The target was an outer membrane beta-barrel domain-containing protein from Ferrimonas: MKRILMLLGLLSLPLSAQAAHGVAVGYQVGTESAVAIGVGRWDLSVGTERFVVNVDRRFHTKEFPALYFGLGGQVSEDSNAPVGLRTKVGLSARADMVELFGEVVPNVTFGDAGDVDVDYALGLRIWF

The starting design was a 64-residue minibinder: SKLLQLMIKAFIIMLQLMVAVKNGDGEATAQLVKALGETGVQMFEVPAEDDAEDAEEEEEEENN

Here is the predicted structure of the unmutated complex.
């Protein structure tokens, strides 16, 4: 029964993403571990150890195709720092459908425990 | 390129924002959040050079 529910949930994800050029799913580690999702030009990550969602728009330049910049935000269940702003600079290398990426993420969170930090992530995504 | 300049600008604004937040400077924080948002809008408006896939929008459409 639980596996059937997971399977139905898995089937629903591709339907939502088919409106974009490409969809990727993978995993990242570093400051926090997260599922790494790509839809077209934007990155979504969902934390695995706490509920945190990051949404960033990724920008590439033609001068340095592996280099990307991202700008986005964070929301989390931590009521002391529930929202944040993030930028990121990273390198992405793709071999066929497999992408390896590493990034640094200067960020600011707001709230009673709001703070500044520089996060990092290293990850791998598979593009469909 | 214009997008590269905007990327550098946005990154610098984020660093400045981090300093303002660390200093507890609410006025500077608000100004820098606004500046970062404005820079982000400008980045969305750069059409030609750096979305390497922009060239596919119009010239490679078969139909429609």
């Amino acid at each position: 029964m639980k596996r059937i529910l997971m399977l139905l949930g898995l089937l629903s994800l591709p339907l939502s993403a088919q409106a974009a050029h490409g969809v990727a799913v993978g995993y990242q580690v570093g400051t926090e571990s997260a599922v790494a999702i790509g839809v077209g030009r934007w990155d979504l990550s969902v934390g695995t150890e706490r509920f945190v969602v990051n949404v960033d728009r990724r920008f590439h330049t033609k001068e340095f195709p592996a280099l990307y910049f991202g700008l986005g935000g964070q929301v989390s269940e931590d009521s002391n720092a529930p929202v944040g702003l993030r930028t990121k600079v990273g390198l992405s290398a793709r071999a066929d459908m497999v992408e390896l990426f590493g990034e640094v993420v200067p960020n600011v969170t707001f709230g009673d425990a709001g703070d500044v930090d520089v996060d990092y992530a290293l990850g791998l995504r598979i593009w469909f | 390129s214009k997008l590269l300049q905007l990327m550098i600008k946005a990154f610098i604004i984020m660093l400045q924002l981090m300093v303002a937040v660390k200093n507890g400077d609410g006025e500077a924080t608000a100004q820098l959040v606004k500046a970062l948002g404005e820079t982000g809008v400008q980045m969305f408006e750069v059409p030609a050079e750096d979305d390497a896939e922009d060239a596919e929008e119009e010239e490679e459409e078969e139909n429609n």

The site ran across the target's strands and neighboring loops, from the charged R41, R57 and E63, over a hydrophobic stretch including F59, F69, L71 and L85, to P106, V108, D115 and V116. The binder laid two helices on it, with helix 1 spanning T61 to V116 and helix 2 reaching from L85 to R41. All mutations below were made in the binder. Nothing here was measured; every structure and outcome is a computed prediction.

## Trial 1

Q5P+M14Q+F44L was predicted to strengthen the complex relative to the starting design. In helix 1, M14 had rested against the target's L85, R86, T87 and N107. Q14 stayed in that area and hydrogen-bonded to the backbone of L85 and P106, which the amide of glutamine is well suited to do. In helix 2, L44 kept the old contact with target R57 and added F59. Position 5 had no lasting contact before or after. No single mutation could be credited, and all three entered the running best.

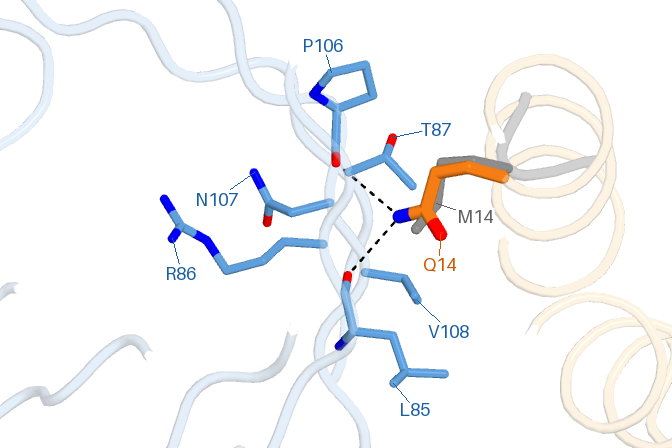
M14Q near target L85, T87 and P106, with the old side chain in gray, the new one in orange and target residues in blue. Each close-up shows one of several predicted models, with close polar atoms joined by dashes; the description keeps to bonds found in a majority of the models.

## Trial 2

The M43L+L44E variant fell far below the running best in predicted binding. M43 had bridged the target's F59 and F69, whereas the shorter L43 reached only F59. E44 formed a salt bridge with target R57 but gave up F59, and binder S1 lost its backbone hydrogen bond to target E63. The new charge pair apparently could not make up for these losses, and the variant was dropped.

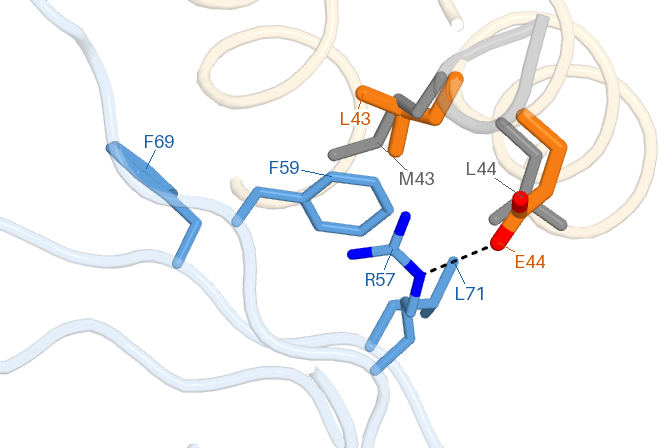
M43L+L44E with target R57, F59, F69 and L71.

## Trial 3

With P47E, predicted binding improved. P47 in helix 2 had made no lasting contact, while E47 lay against the target's R41 and F59 and formed salt bridges with R41 and R57. Binder D54 also paired with target K62. A polar side chain able to reach this basic patch probably helped, and removing a proline may have steadied the helix. E47 was carried forward.

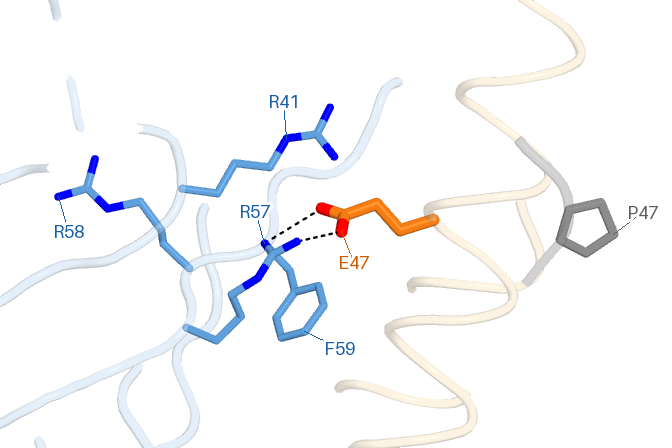
P47E with target R41, R57 and F59, the old binder laid onto the new pose.

## Trial 4

L44T+D51K was expected to weaken the complex. The short T44 only grazed the target's R57 and F59, where leucine had sat firmly. Further along helix 2, K51 replaced a salt bridge to target R41 with a positive charge close to that arginine. Either lost packing or repulsion could have been responsible, and neither mutation was kept.

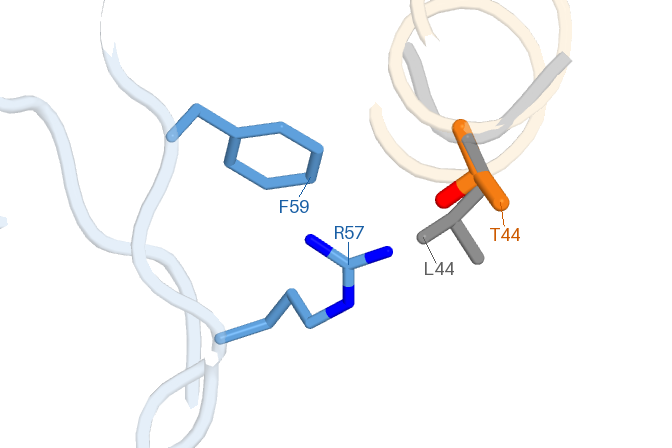
L44T with target R57 and F59.

## Trial 5

In the model, M7W+L44Y+D51V underperformed the running best by a wide margin. W7 in helix 1 touched the same target residues as M7 (F59, H60, T61 and F69), but its binder neighbors lost their hold: L3 on F59, and F11 on F69 and V89. The large ring may have crowded them. Y44 also lost target F59, and V51 could not pair with R41. All three mutations were discarded.

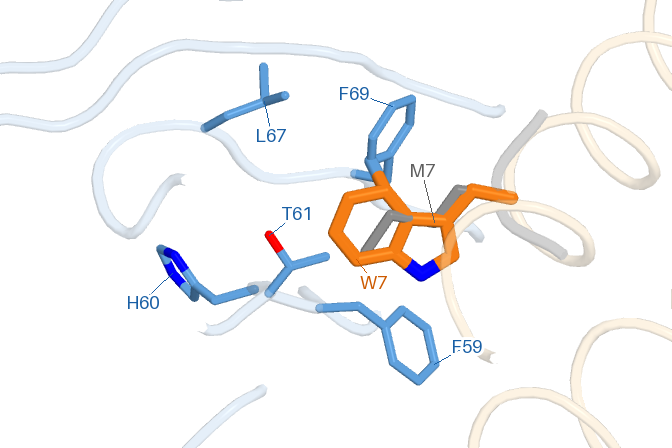
M7W with target F59, H60, T61 and F69.

## Trial 6

Predicted binding held with M7I. Isoleucine kept only target F69, letting go of F59, H60 and T61. This suggested that the long reach of methionine contributed little, a reminder that a contact need not be a useful one. With no gain, the running best kept M7.

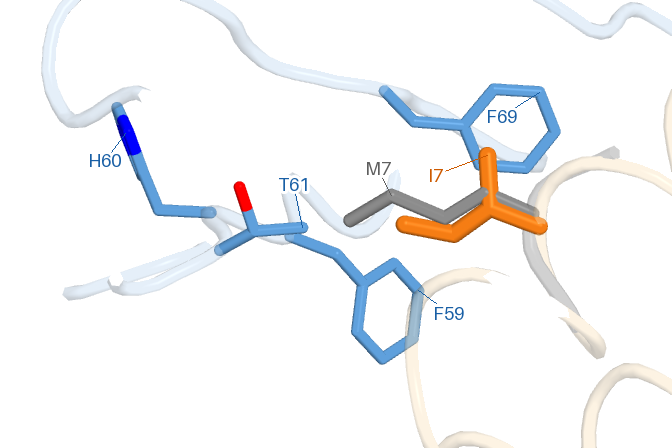
M7I with target F59, H60, T61 and F69.

## Trial 7

E47D was expected to leave the complex about as stable as before. Although shorter, aspartate still formed salt bridges with the target's R41 and R57 and touched F59, losing only the packing against R41. Either acid seemed able to serve this patch, and E47 stayed.

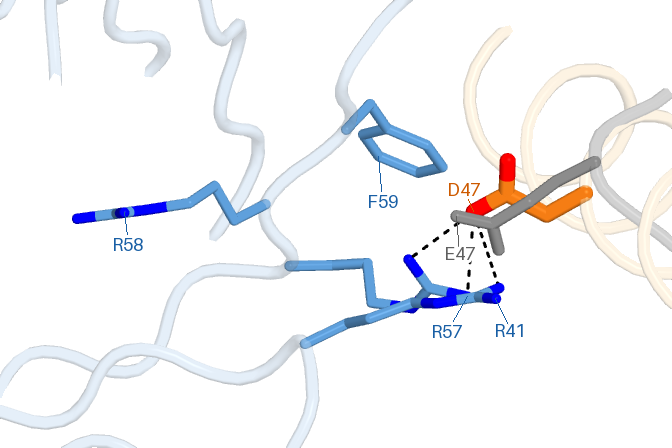
E47D with target R41, R57 and F59.

## Trial 8

The F11Y+V33I+L44F variant trailed the running best in predicted binding. Y11 in helix 1 kept the target's V89 and P106 but lost F69, perhaps because its hydroxyl fitted poorly on this nonpolar surface. I33 in helix 2 added target F110 to L85, and F44 touched R57 and F59 just as leucine had. The contacts did not settle which mutation was costly, and none was retained.

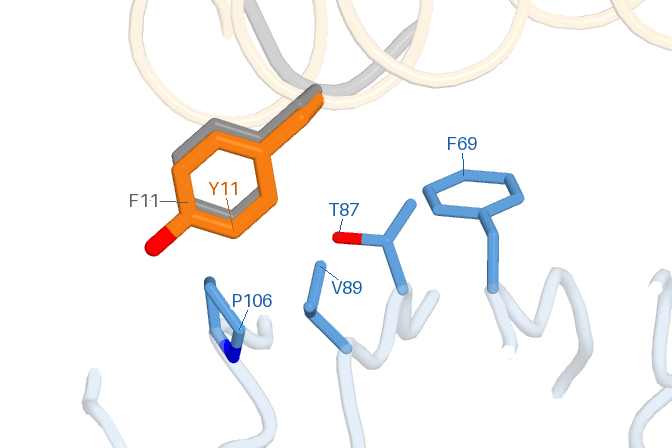
F11Y with target F69, T87, V89 and P106.

## Trial 9

With V33I alone, computed binding was essentially unchanged. Isoleucine again reached target F110 as well as L85, to no evident benefit, so V33 remained. Separating out one mutation in this way helps to read a combination: the decline in trial 8 more likely came from F11Y, L44F or both.

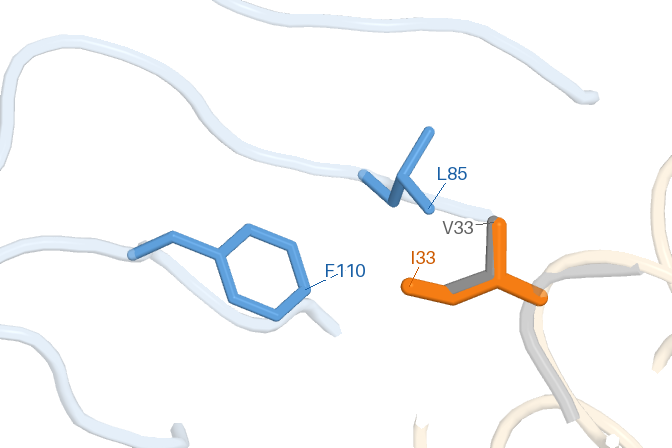
V33I with target L85 and F110.

## Trial 10

V33A was predicted to make little difference to the complex. Alanine scarcely reached target L85, while binder L36 picked up T87. Since both a larger and a smaller side chain were tolerated, position 33 appeared to bear little of the load. The running best was unchanged.

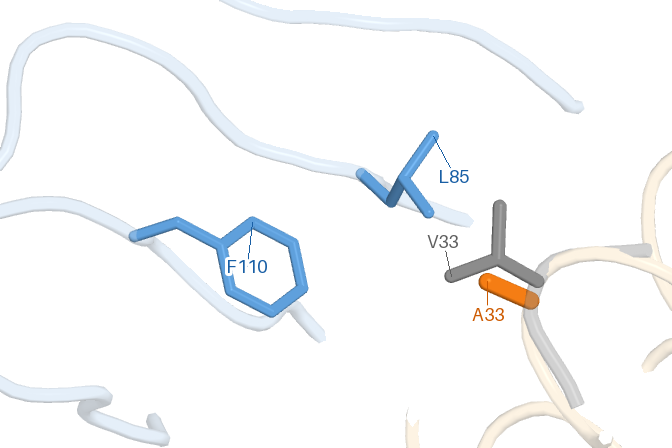
V33A with target L85 and F110.

## Trial 11

The A10G+F11M+E47N variant paralleled the running best in modelled binding. G10 withdrew almost entirely from target F69, while the flexible M11 kept F69, V89 and P106 and added T87 and K88. N47 traded the salt bridges for a hydrogen bond to target R57 and still touched F59. Gains and losses may have cancelled, or a neutral polar group may have been enough at position 47. The set was not adopted.

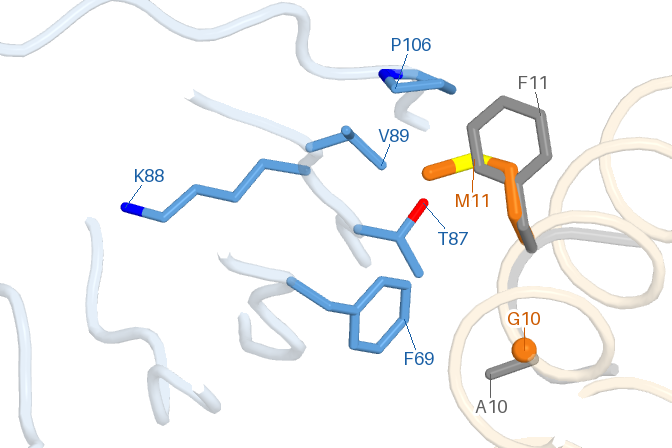
A10G+F11M with target F69, T87, K88, V89 and P106.

## Trial 12

Predicted binding worsened with M18Q+K22W+G40N. In helix 1, Q18 hydrogen-bonded to the backbone of the target's N107 and D117 and kept V116, but lost the contact methionine had made with P106. Binder Q14 also lost its hydrogen bond to target L85. W22 only brushed V116 and had no charge to offer D115, while N40 in helix 2 settled against L71. The new contacts apparently did not repay the lost ones, and the mutations were set aside.

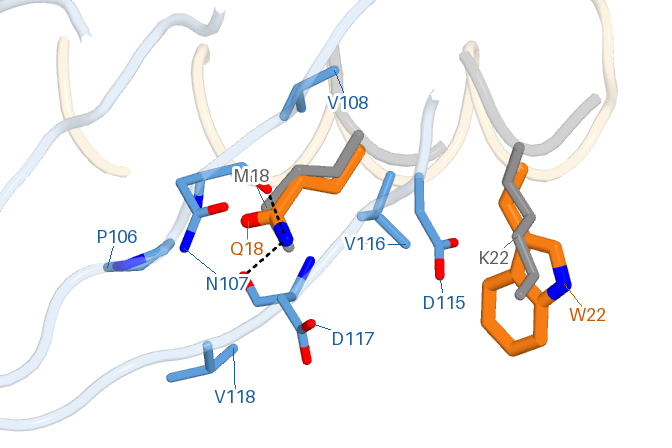
M18Q+K22W with target P106, N107, D115, V116 and D117.

## Trial 13

L17Q was expected to leave the strength of the complex much as it was. Glutamine lay against target V108 as leucine had, which suggested that this helix 1 position did not require a fully hydrophobic side chain. L17 was retained.

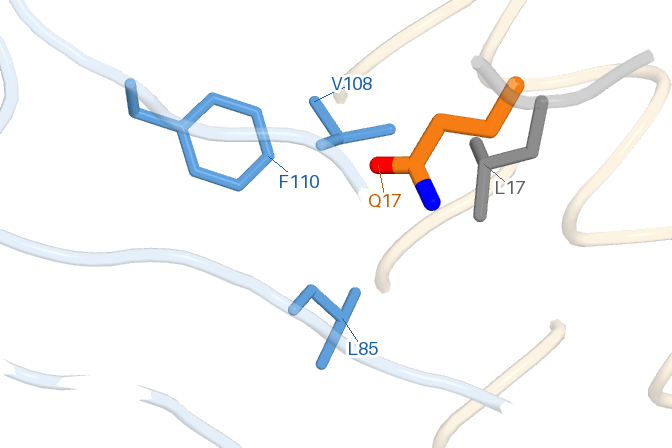
L17Q with target L85, V108 and F110.

## Trial 14

The M7S+F11L variant outperformed the running best in predicted binding. Both helix 1 side chains became smaller: S7 touched only target F69, and L11 only P106. Binder L4 moved onto F69, while A10 and M43 left it. The contacts did not explain the gain, since more were lost than made, though less bulk may have let the helix seat more comfortably. Both mutations were carried forward, and the credit belonged to the pair.

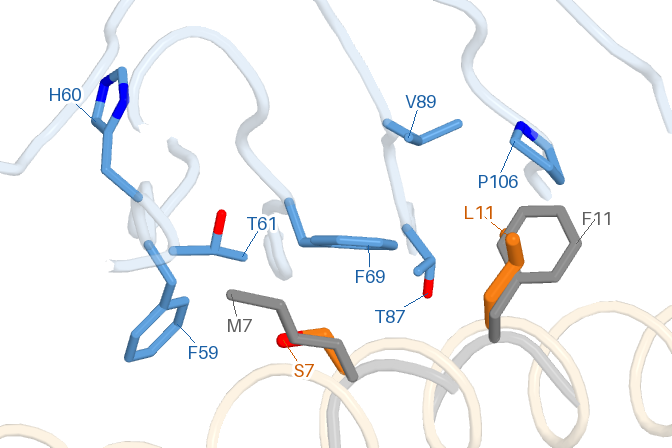
M7S+F11L with target F59, T61, F69, V89 and P106.

## Trial 15

With S7L+M18V, predicted binding worsened sharply. M18 had spread across the target's P106, V108, V116 and D117, but the short, branched V18 reached only V116. L7 added target F59, while binder L4 lost F69 and K22 lost its salt bridge with D115. Because methionine and isoleucine had fared alike at position 7, the shortening at 18 was the likelier cause, although it was not tested alone. The pair was rejected.

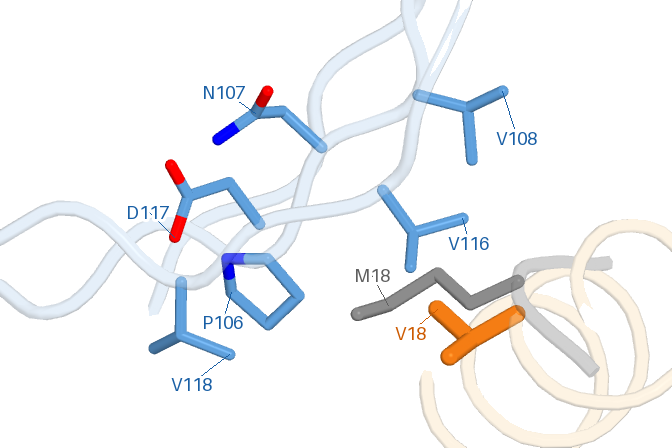
M18V with target P106, V108, V116 and D117.

## Trial 16

V33A+D50E was predicted neither to strengthen nor to weaken the complex appreciably. A33 again made only glancing contact with target L85, and E50 in helix 2 lay against K62 as aspartate had. The longer acid found no new partner, and the running best stood.

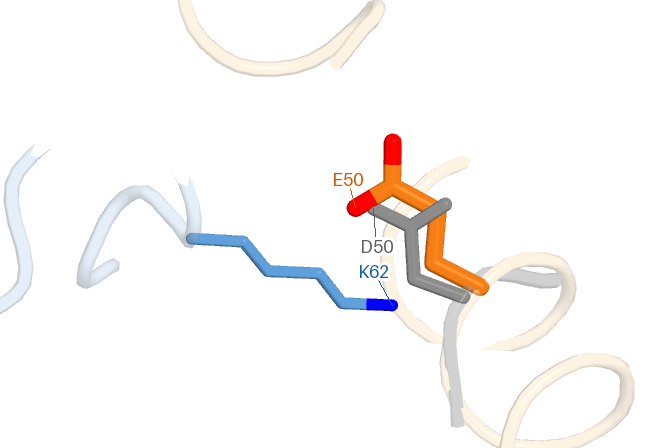
D50E with target K62.

## Trial 17

The L4F+K22R variant roughly matched the running best in computed binding. Near the start of helix 1, F4 kept the target's T61 and F69 and added L67. R22 lost the salt bridge with target D115 and only skimmed V116. The changes may have offset each other, or both may have mattered little. Neither was kept.

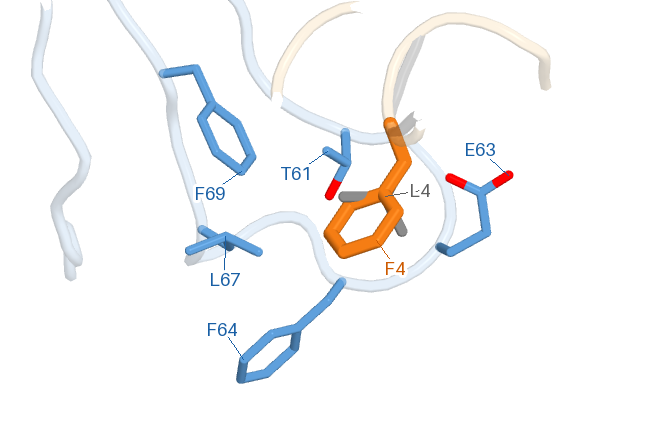
L4F with target T61, L67 and F69.

## Trial 18

Modelled binding held with L4N+V21Y. N4 exchanged target F69 for a hydrogen bond to E63 while staying on T61, and binder I8 moved onto F69. At the other end of helix 1, Y21 left target V116 to lie against V108, F110 and G114, hydrogen-bonding to the backbone of T109 and G111. This broader footprint brought no net gain, so L4 and V21 remained.

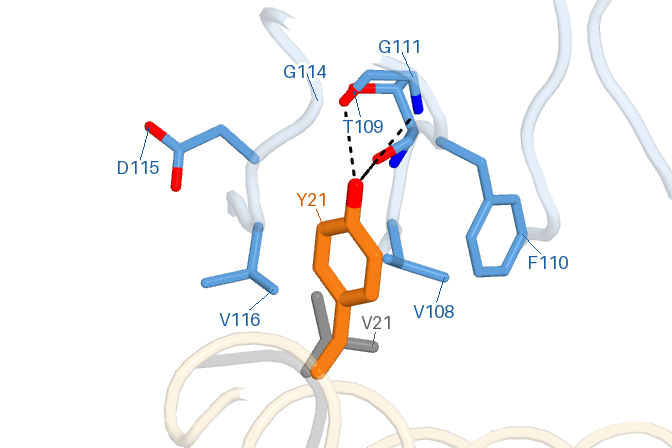
V21Y with target V108, T109, F110, G111, G114 and V116.

## Trial 19

Q14Y+L44E was expected to weaken the complex greatly. Y14 covered more of the target, adding packing with L85, N107 and V108, and exchanged the backbone hydrogen bond to P106 for one to V108. Its binder neighbors L15 and L17 lost P106 and V108, respectively, possibly through crowding. E44 touched target F59 but formed no salt bridge with R57. Glutamate at 44 had also accompanied the large drop in trial 2, making it a suspect, though tyrosine could not be cleared. Both were discarded.

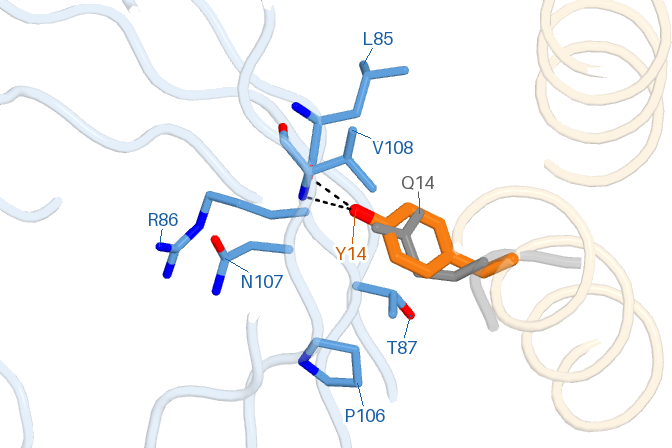
Q14Y with target L85, T87, P106, N107 and V108.

## The resulting design

The best design overall came from trial 14 and carried Q5P+M7S+F11L+M14Q+F44L+P47E. It was predicted to bind far better than the starting design, with a confidently modelled interface.

Its sequence was: SKLLPLSIKALIIQLQLMVAVKNGDGEATAQLVKALGETGVQMLEVEAEDDAEDAEEEEEEENN

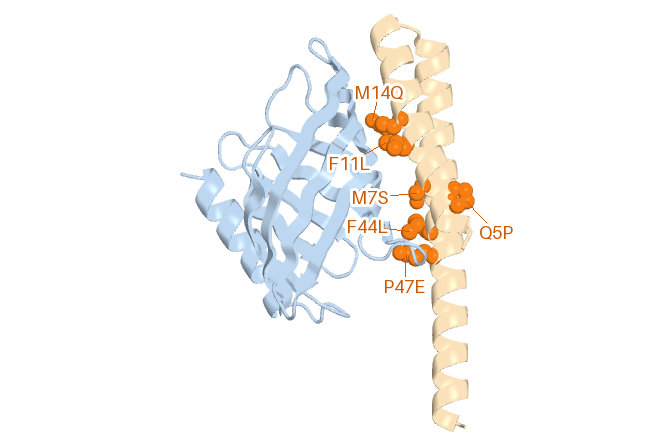
The final complex, with the target in pale blue, the binder in pale orange and side chains that differ from the start as orange spheres.

## What this target wants from a binder

On helix 1, the predictions favored glutamine at 14, bonded to the target backbone at L85 and P106, and a long, flexible hydrophobic side chain at 18, lying across P106, V108 and V116. Serine at 7 and leucine at 11 were favored together, facing target F69 and P106.

On helix 2, they favored methionine at 43 and leucine at 44 against target F59, followed by polar residues facing the basic patch. Glutamate at 47, paired with target R41 and R57, gave the only gain traced to a single mutation; aspartate did as well, and asparagine was tolerated in combination. An acid at 51 complemented R41. Binder positions 17 and 33 were permissive, and changes at 4, 21 and 50 brought no net gain in the combinations tried.

The predictions argued against replacing L44 with an acidic, small polar or aromatic residue, against glutamine or valine at 18, against removing the acid at 51, and against tryptophan at 7 or tyrosine at 11 or 14. Each of these was tested only alongside other mutations, so the blame remained shared. Overall, the predictions favored moderately sized hydrophobic side chains and well-placed polar groups over added bulk.